# Side-chain swaps in an antibody Fv against a HicB-like antitoxin domain

Target, a HicB-like antitoxin domain-containing protein: MKFKVILEPQPEGGYVAYVPALPGCMSQGETKEEALKNIKEAIELYLEVLEERRMGKTLKKFVKHSDKTQIVEVSL

Starting Fv: VH: QVQLVQSGAEVKKPGASVKVSCKAFGYTFTESLIHWVRQAPGQGLEWVGWINAQNGMTRYAQKFQGRVTMTRDTSISTAYMELSRLRSDDTAVYYCARIELFGYKAMDSWGQGTMVTVSS VL: DIQMTQSPSSVSASVGDRVTIACQASQYVDDFLNWYQQRPGKAPQLLIYKASSLQSGVPSRFSGSGSGTDFTLTINSLQPEDFATYYCQQAFILPYTFGGGTKLEIK

The two are predicted to dock like this:
Amino acid sequence: MKFKVILEPQPEGGYVAYVPALPGCMSQGETKEEALKNIKEAIELYLEVLEERRMGKTLKKFVKHSDKTQIVEVSL
Amino acid sequence: QVQLVQSGAEVKKPGASVKVSCKAFGYTFTESLIHWVRQAPGQGLEWVGWINAQNGMTRYAQKFQGRVTMTRDTSISTAYMELSRLRSDDTAVYYCARIELFGYKAMDSWGQGTMVTVSS
Amino acid sequence: DIQMTQSPSSVSASVGDRVTIACQASQYVDDFLNWYQQRPGKAPQLLIYKASSLQSGVPSRFSGSGSGTDFTLTINSLQPEDFATYYCQQAFILPYTFGGGTKLEIK
């Protein structure tokens, strides 16, 4: 999965990074490399929260459609 | 249902400050960016800035940098925009709008707007 | 800043007509382009996000297209309630910027 990242240099030095596709996903770093590393970590966390929200919505949908539906978690 | 309710109209003199509130209902306030957009009479829309309701981070349009302060109070699900050193060309309707964190949508819910009139 | 140019600035059309509104960005914005409808005296409302995705509750007669710098909003089979001003807005690079608006008048 690829995301476009906007990398903005700061007047005092360093960089701010943000992701247009992921509202509120931002990070910073002293160098381009640090800012890119930090935004990759921020993206990964953002996507984990997004998946958790989708799981919550799926559970509510199952409750509405069937009292016999089970939600099972599978570890890999 | 999502709703953003703003404070009432304000009449101010040049040089004063105004603080507009935006109270959120029907969703988890901290899971949003609150954007502020203004519209001068008979004119188009102009983005002022945003605040992240979760962590309080802000970004402002350059033309407002140094005059605008955005804050929020998570205990009452309310965002604020304060504009200082008001000028007559700050006369506008000020809207708050949300963008959901962890979504791909735009400003999908807007407040009713707050008219701020700056005159001598 | 990315300047957004809308055309036309106003249009008059009849119920049932097909109307197109153009929006051009001064720089590349990928598909991060939104369309809003503003009825007189009301706040704007989201119609289309990400260039072509229809917001929930918006009639299917509205559609959007484009990517990069050139975008179009289309209203098929115009209805009386479509009397409004329409704004495009890029959400790619801060500050977010809006087009100047297109006022749609129903004959």
């Amino acid at each position: 999965m690829k995301f476009k990242v906007i990398l903005e240099p700061q007047p005092e030095g360093g960089y701010v990074a943000y992701v247009p596709a992921l509202p509120g996903c931002m990070s910073q770093g002293e160098t381009k490399e640090e800012a890119l590393k930090n935004i990759k970590e921020a993206i990964e966390l953002y996507l984990e929260v997004l998946e958790e929200r989708r799981m919550g919505k799926t559970l509510k949908k199952f409750v509405k459609h069937s009292d016999k539906t089970q939600i099972v978690e599978v570890s890999l | 249902q999502v709703q953003l309710v703003q404070s009432g109209a304000e009449v101010k003199k040049p040089g004063a400050s105004v603080k507009v509130s935006c109270k959120a209902f029907g969703y988890t306030f901290t899971e949003s960016l609150i954007h502020w957009v203004r519209q001068a009479p008979g004119q188009g829309l102009e983005w002022v800035g945003w605040i992240n309701a979760q962590n309080g981070m802000t970004r402002y349009a350059q033309k407002f940098q140094g005059r605008v302060t955005m804050t929020r109070d998570t205990s009452i699900s309310t965002a604020y925009m304060e504009l200082s050193r008001l000028r007559s060309d700050d006369t506008a309707v000020y809207y708050c709008a949300r963008i959901e964190l962890f979504g791909y949508k735009a400003m999908d819910s807007w407040g009713q707007g707050t008219m701020v009139t700056v005159s001598s | 800043d990315i300047q957004m140019t809308q055309s036309p600035s106003s249009v008059s059309a009849s119920v049932g007509d097909r109307v197109t509104i153009a929006c051009q960005a001064s720089q590349y914005v990928d598909d991060f382009l939104n369309w809003y409808q503003q009825r007189p005296g009301k706040a704007p409302q989201l119609l289309i996000y990400k260039a072509s995705s229809l917001q929930s509750g918006v009639p299917s007669r509205f559609s959007g297209s484009g990517s990069g710098t050139d975008f179009t909003l289309t209203i098929n089979s115009l209805q009386p309630e479509d009397f409004a001003t329409y704004y495009c807005q890029q959400a790619f690079i801060l500050p977010y910027t809006f087009g100047g608006g297109t006022k749609l008048e129903i004959k």

All structures and binding outcomes here were computed predictions, and none was measured at the bench. Binder residues are labelled VH or VL and numbered sequentially along each chain, not by an antibody scheme.

In the starting model, VH met a target helix bearing Tyr46, Val49, Leu50 and Arg53, along with Glu8 and Met26 on the target's strands. VL covered target Lys4, Ile6 and Tyr18. The two chains shared the target loop running from Pro20 to Gly24. Each mutant was compared with the parent sequence, meaning the best design up to that point.

## VH Leu101 to Val

The call for VH Leu101 to Val was that predicted binding stayed flat. In CDR-H3, leucine had only grazed target Pro23, Gly24 and Tyr46. Valine rested against Tyr46 and hydrogen-bonded to it through its backbone. The closer contact brought no clear benefit, so leucine stayed.

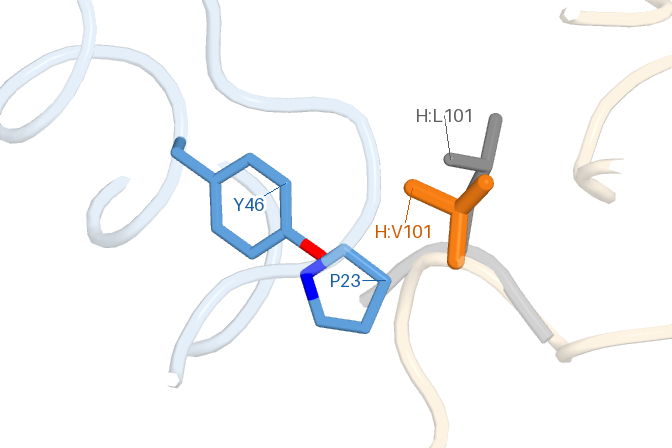
VH Leu101 to Val, with the old side chain gray, the new one orange, and target Pro23 and Tyr46 blue. Dashes in these pictures mark polar contacts in a single prediction; some don't hold up in repeat predictions, and the text doesn't count them.

## VH Phe102 to Tyr

The VH Phe102 to Tyr mutant, modelled with the target, was seemingly a stronger binder and became the parent sequence. This CDR-H3 phenylalanine had lain along target Tyr46, Val49, Leu50 and Arg53, with a backbone hydrogen bond to Tyr46. Tyrosine kept all but the Leu50 contact. Its hydroxyl may have suited the polar surroundings of Arg53, although no new hydrogen bond appeared.

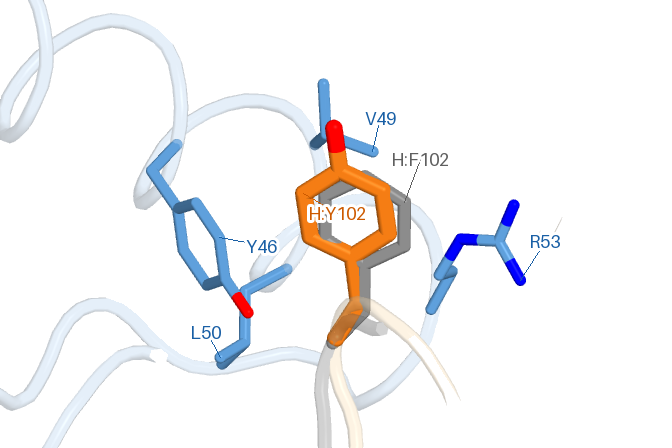
VH Phe102 to Tyr beside target Tyr46, Val49, Leu50 and Arg53.

## VL Phe92 to Arg

If VL Phe92 to Arg went ahead, the parent sequence was predicted to be by far the better binder. The CDR-L3 ring had nestled among target Lys4, Ile6 and Pro20, whereas the mutant could not be placed reliably. Arginine probably gave up nonpolar packing while bringing a positive charge close to the lysine. Phenylalanine was retained.

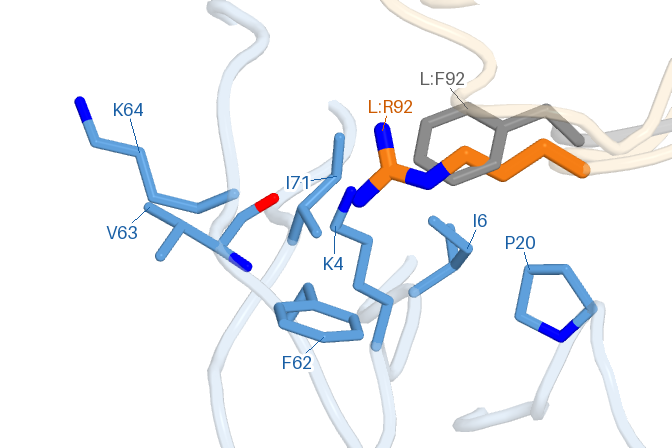
VL Phe92 to Arg, overlaid on the parent pose near target Lys4, Ile6 and Pro20.

## VH Tyr102 to Leu

For VH Tyr102 to Leu, predicted binding was down. Leucine touched target Leu50 and Arg53 but lost tyrosine's packing against Tyr46 and Val49, along with the backbone hydrogen bond. A smaller, branched side chain apparently could not span the helix face as a ring did, and the swap was dropped.

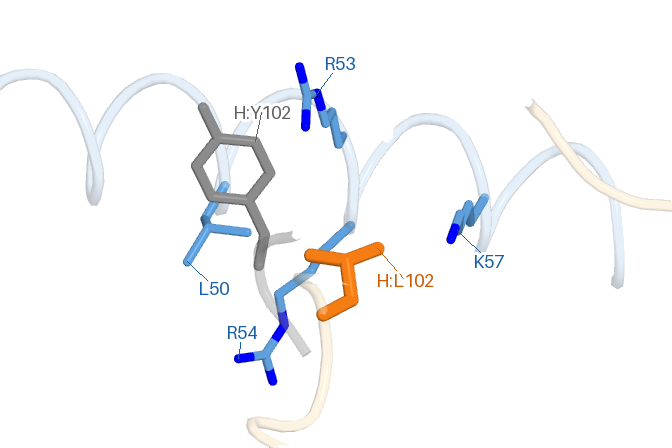
VH Tyr102 to Leu with target Leu50, Arg53, Arg54 and Lys57.

## VH Tyr104 to Pro

Modelled in the complex, the VH Tyr104 to Pro mutant looked like a weaker binder. In the parent, this CDR-H3 tyrosine leaned on target Arg54, while proline only brushed Pro23. Elsewhere, VH Lys105 gained packing against target Pro20 and a hydrogen bond to its backbone, and VH Glu31 lost packing against target Arg53. The losses seemed to outweigh the gains, and the parent sequence stood.

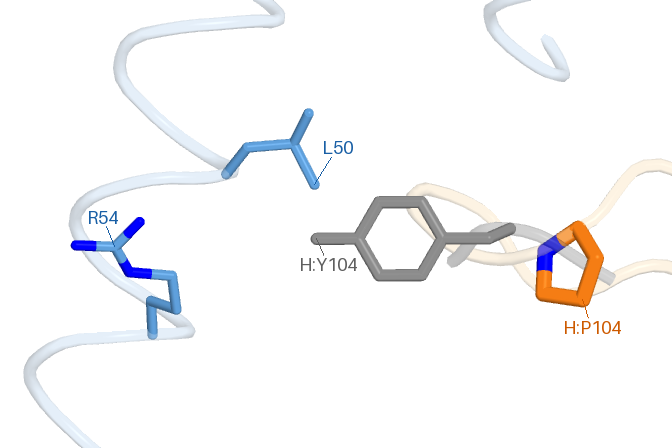
VH Tyr104 to Pro near target Leu50 and Arg54.

## VL Ile93 to Met

With VL Ile93 to Met, the parent sequence was expected to be roughly matched as a binder. Both side chains sat against target Ile6 from CDR-L3. The longer, more flexible methionine found no additional partner, and isoleucine was kept.

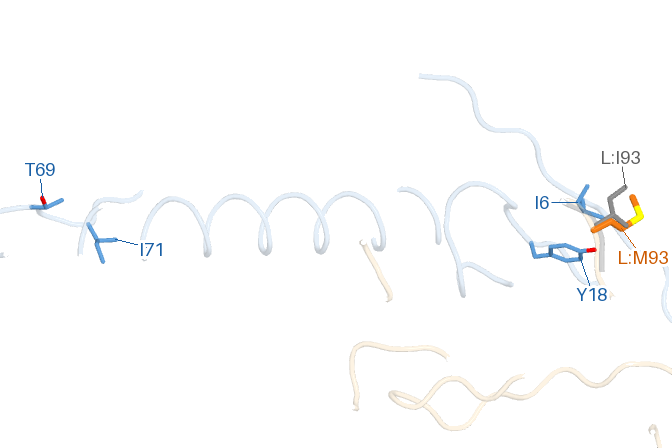
VL Ile93 to Met with target Ile6, Tyr18, Thr69 and Ile71.

## VL Asp30 to Gln

The call for VL Asp30 to Gln was a steep fall in predicted binding. The CDR-L1 aspartate had lain against target Lys4 and formed a salt bridge with it, and the mutant gave no dependable binding geometry. Glutamine is longer and neutral, so the missing charge pair was the likely cause. Aspartate stayed.

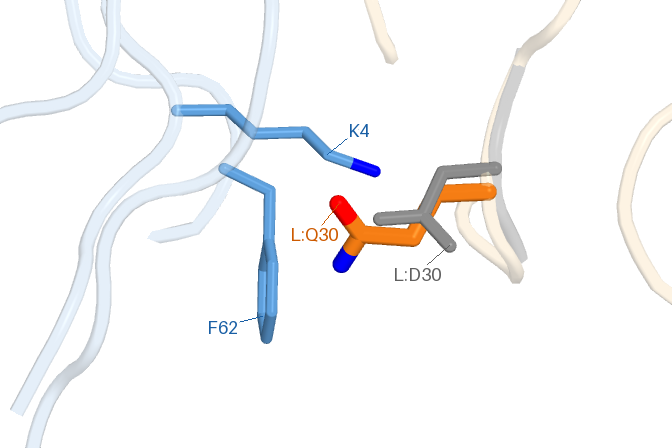
VL Asp30 to Gln, overlaid on the parent pose near target Lys4 and Phe62.

## VH Tyr102 to Lys

The VH Tyr102 to Lys mutant appeared to bind more weakly when modelled and was set aside. Its placement was too uncertain to compare with tyrosine's contacts at target Tyr46, Val49 and Arg53. Loss of the ring and repulsion from Arg53 were both plausible costs.

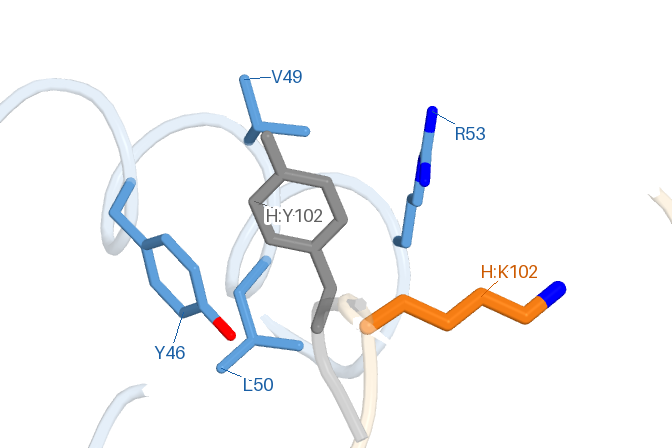
VH Tyr102 to Lys with target Tyr46, Val49, Leu50 and Arg53.

## VL Leu94 to Tyr

With VL Leu94 to Tyr in place, the parent sequence was predicted to be outperformed, and the swap was carried forward. Like leucine, the CDR-L3 tyrosine pressed against target Tyr18 and made a backbone hydrogen bond to it. VH Arg59 meanwhile lost its packing against target Met26. The contacts alone did not explain the gain, though two aromatic rings may have fitted together better.

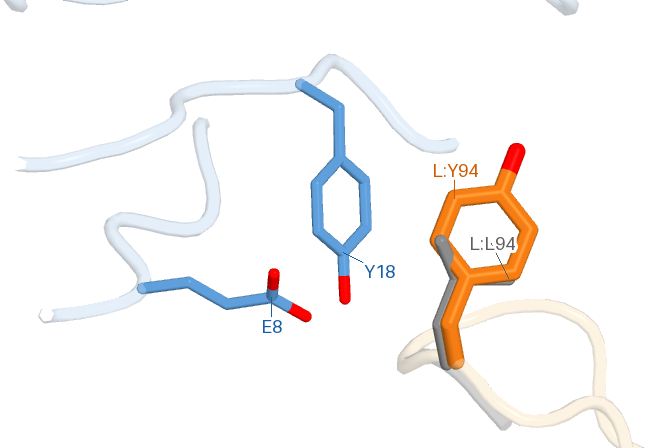
VL Leu94 to Tyr beside target Glu8 and Tyr18.

## VL Tyr94 to Asn

For VL Tyr94 to Asn, computed binding was sharply down. Asparagine kept the backbone hydrogen bond to target Tyr18 and added a side-chain one, but no longer packed against that residue. VH Arg59 regained target Met26. Neither addition seemed to repay the lost nonpolar contact, so tyrosine remained.

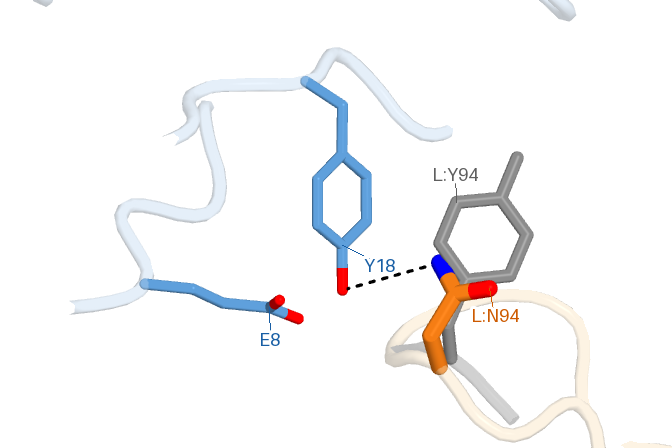
VL Tyr94 to Asn beside target Glu8 and Tyr18.

## VL Ile93 to Val

The modelled VL Ile93 to Val mutant was seemingly no different as a binder. Valine still reached target Ile6, suggesting that isoleucine's extra carbon contributed little. The parent sequence was unchanged.

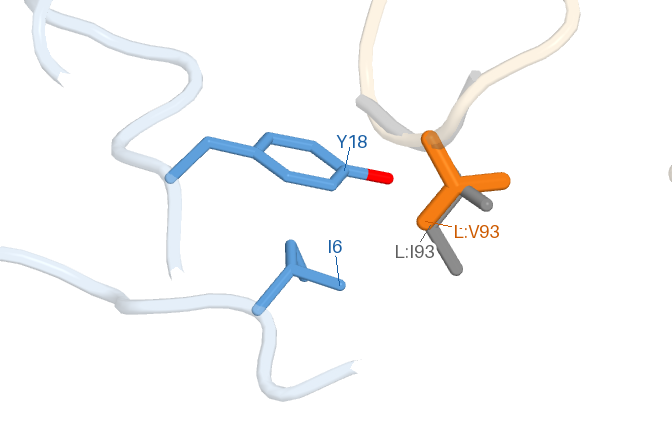
VL Ile93 to Val near target Ile6 and Tyr18.

## VH Lys105 to Pro

Once VH Lys105 to Pro went in, the parent sequence was surpassed in predicted binding, and the mutant replaced it. Both residues contacted target Pro23, so no new partner accounted for the result. Proline may have steadied CDR-H3 by restricting its backbone, or removing the charge may have helped beside a largely nonpolar target loop.

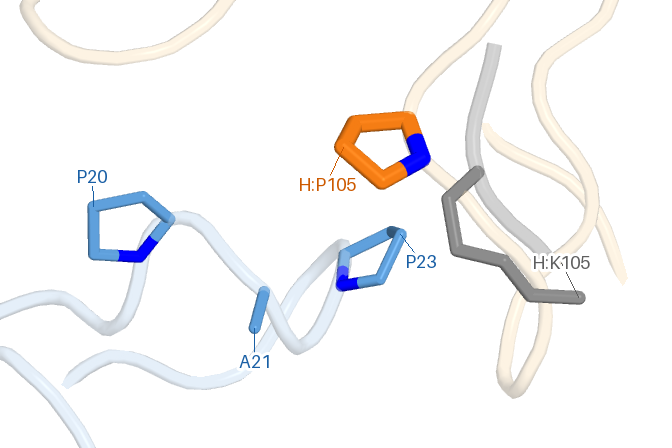
VH Lys105 to Pro with target Pro20, Ala21 and Pro23.

## VH Leu33 to Tyr

The call for VH Leu33 to Tyr was a large drop in predicted binding. The CDR-H1 leucine had fitted against target Pro23 and Gly24, and no trustworthy complex emerged with tyrosine. Packing against glycine means lying close to the target backbone, which probably left too little room for a ring. Leucine was kept.

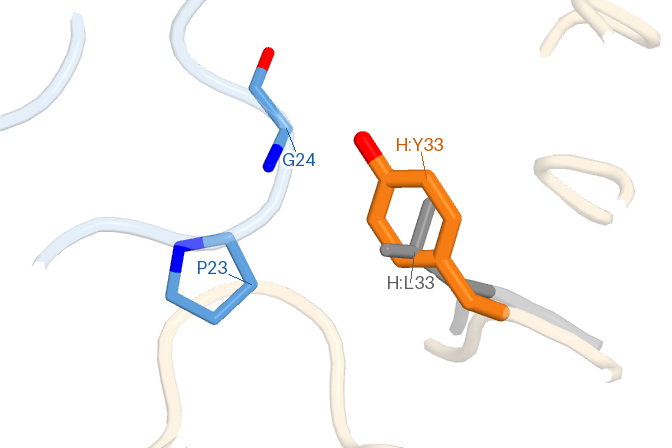
VH Leu33 to Tyr near target Pro23 and Gly24.

## VH Tyr104 to Pro, next to VH Pro105

Modelled on the updated parent, the VH Tyr104 to Pro mutant was seemingly a stronger binder and was adopted. Here tyrosine no longer leaned on target Arg54 and only skimmed Pro23, as did proline. VL Asp30 gained packing against target Lys4, while VH Pro105 lost its packing against target Pro23.

The same swap had lowered predicted binding before VL Tyr94 and VH Pro105 were present. By now the tyrosine had little contact to lose, and adjacent prolines may have favored a useful loop shape.

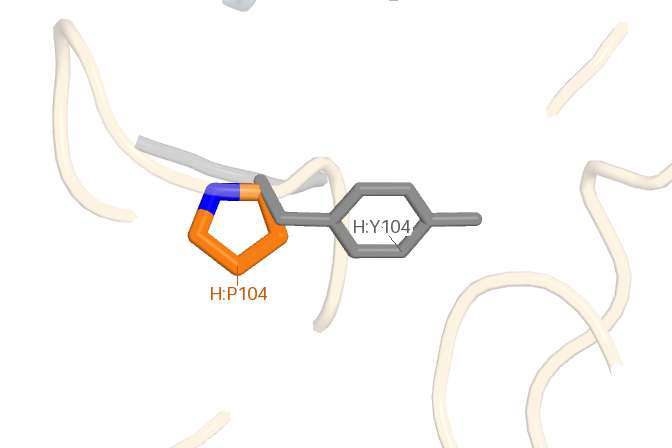
VH Tyr104 to Pro, with no target residue close enough to be drawn.

## VL Tyr94 to Pro

If VL Tyr94 to Pro went ahead, the parent sequence was expected to remain much the better binder. Proline still lay against target Tyr18, but the backbone hydrogen bond disappeared, consistent with proline having no amide hydrogen to donate. That loss, perhaps together with the smaller contact surface, probably caused the fall. Tyrosine stayed.

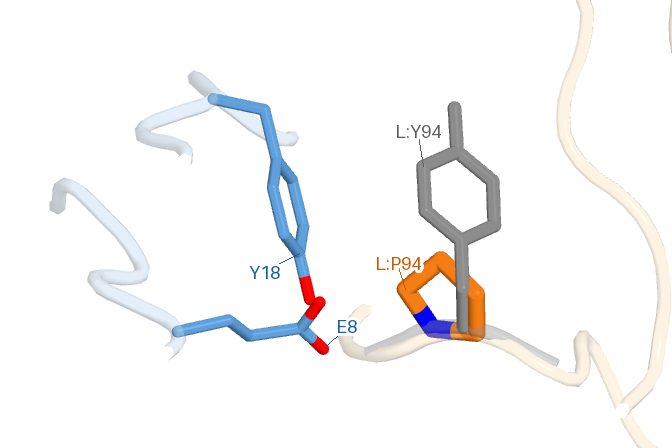
VL Tyr94 to Pro beside target Glu8 and Tyr18.

## VH Met57 to Ile

For VH Met57 to Ile, predicted binding was flat. The CDR-H2 methionine had made only glancing contact with target Met26, and isoleucine made no consistent contact. Little seemed to depend on this peripheral position, and methionine was retained.

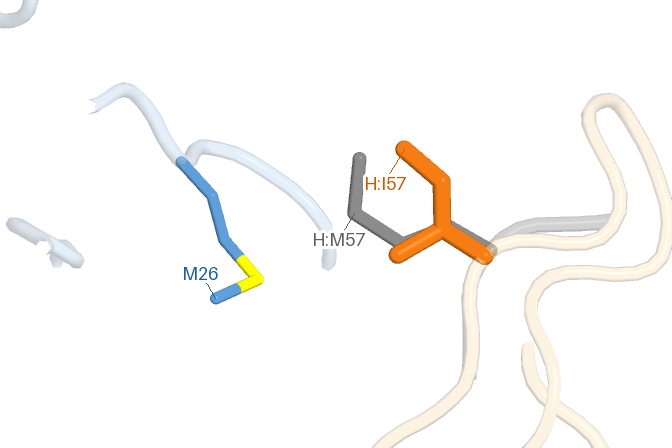
VH Met57 to Ile near target Met26.

## The resulting Fv

Best design overall: VH: QVQLVQSGAEVKKPGASVKVSCKAFGYTFTESLIHWVRQAPGQGLEWVGWINAQNGMTRYAQKFQGRVTMTRDTSISTAYMELSRLRSDDTAVYYCARIELYGPPAMDSWGQGTMVTVSS VL: DIQMTQSPSSVSASVGDRVTIACQASQYVDDFLNWYQQRPGKAPQLLIYKASSLQSGVPSRFSGSGSGTDFTLTINSLQPEDFATYYCQQAFIYPYTFGGGTKLEIK

This design carried VH Phe102 to Tyr, VH Tyr104 to Pro, VH Lys105 to Pro and VL Leu94 to Tyr. It was predicted to bind far better than the starting Fv, and its interface was modelled with confidence.

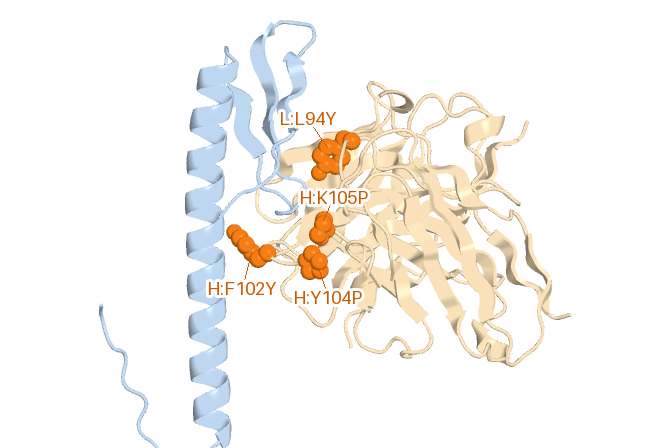
The final complex, with the target pale blue, the binder pale orange and side chains that differ from the start as orange spheres.

## What the predictions favored for this target

The predictions favored aromatic residues at three positions. Tyrosine did best at VH 102, spanning the target helix from Tyr46 to Arg53, and at VL 94, where packing and a backbone hydrogen bond to target Tyr18 both appeared important. Phenylalanine suited VL 92, among target Lys4, Ile6 and Pro20. The models also preferred a negative charge at VL 30, opposite target Lys4, and leucine over a bulkier ring at VH 33.

In CDR-H3, proline was favored at VH 105, and at VH 104 only in the later background that included it. Neither was a main contact in the final model, which pointed to a role in loop shape. VL 93 accepted each aliphatic or methionine side chain tried, and conservative swaps at VH 57 and VH 101 made little difference.

Other contacts persisted but were never varied. They included salt bridges from VH Glu31 to target Arg53 and from VH Arg59 to target Glu8, plus packing by VH Trp50, VH Ile99, VL Tyr28 and VL Phe32.

The predictions argued against arginine at VL 92, leucine or lysine at VH 102, neutral glutamine at VL 30, tyrosine at VH 33, and residues at VL 94 that gave up either the packing or the backbone hydrogen bond.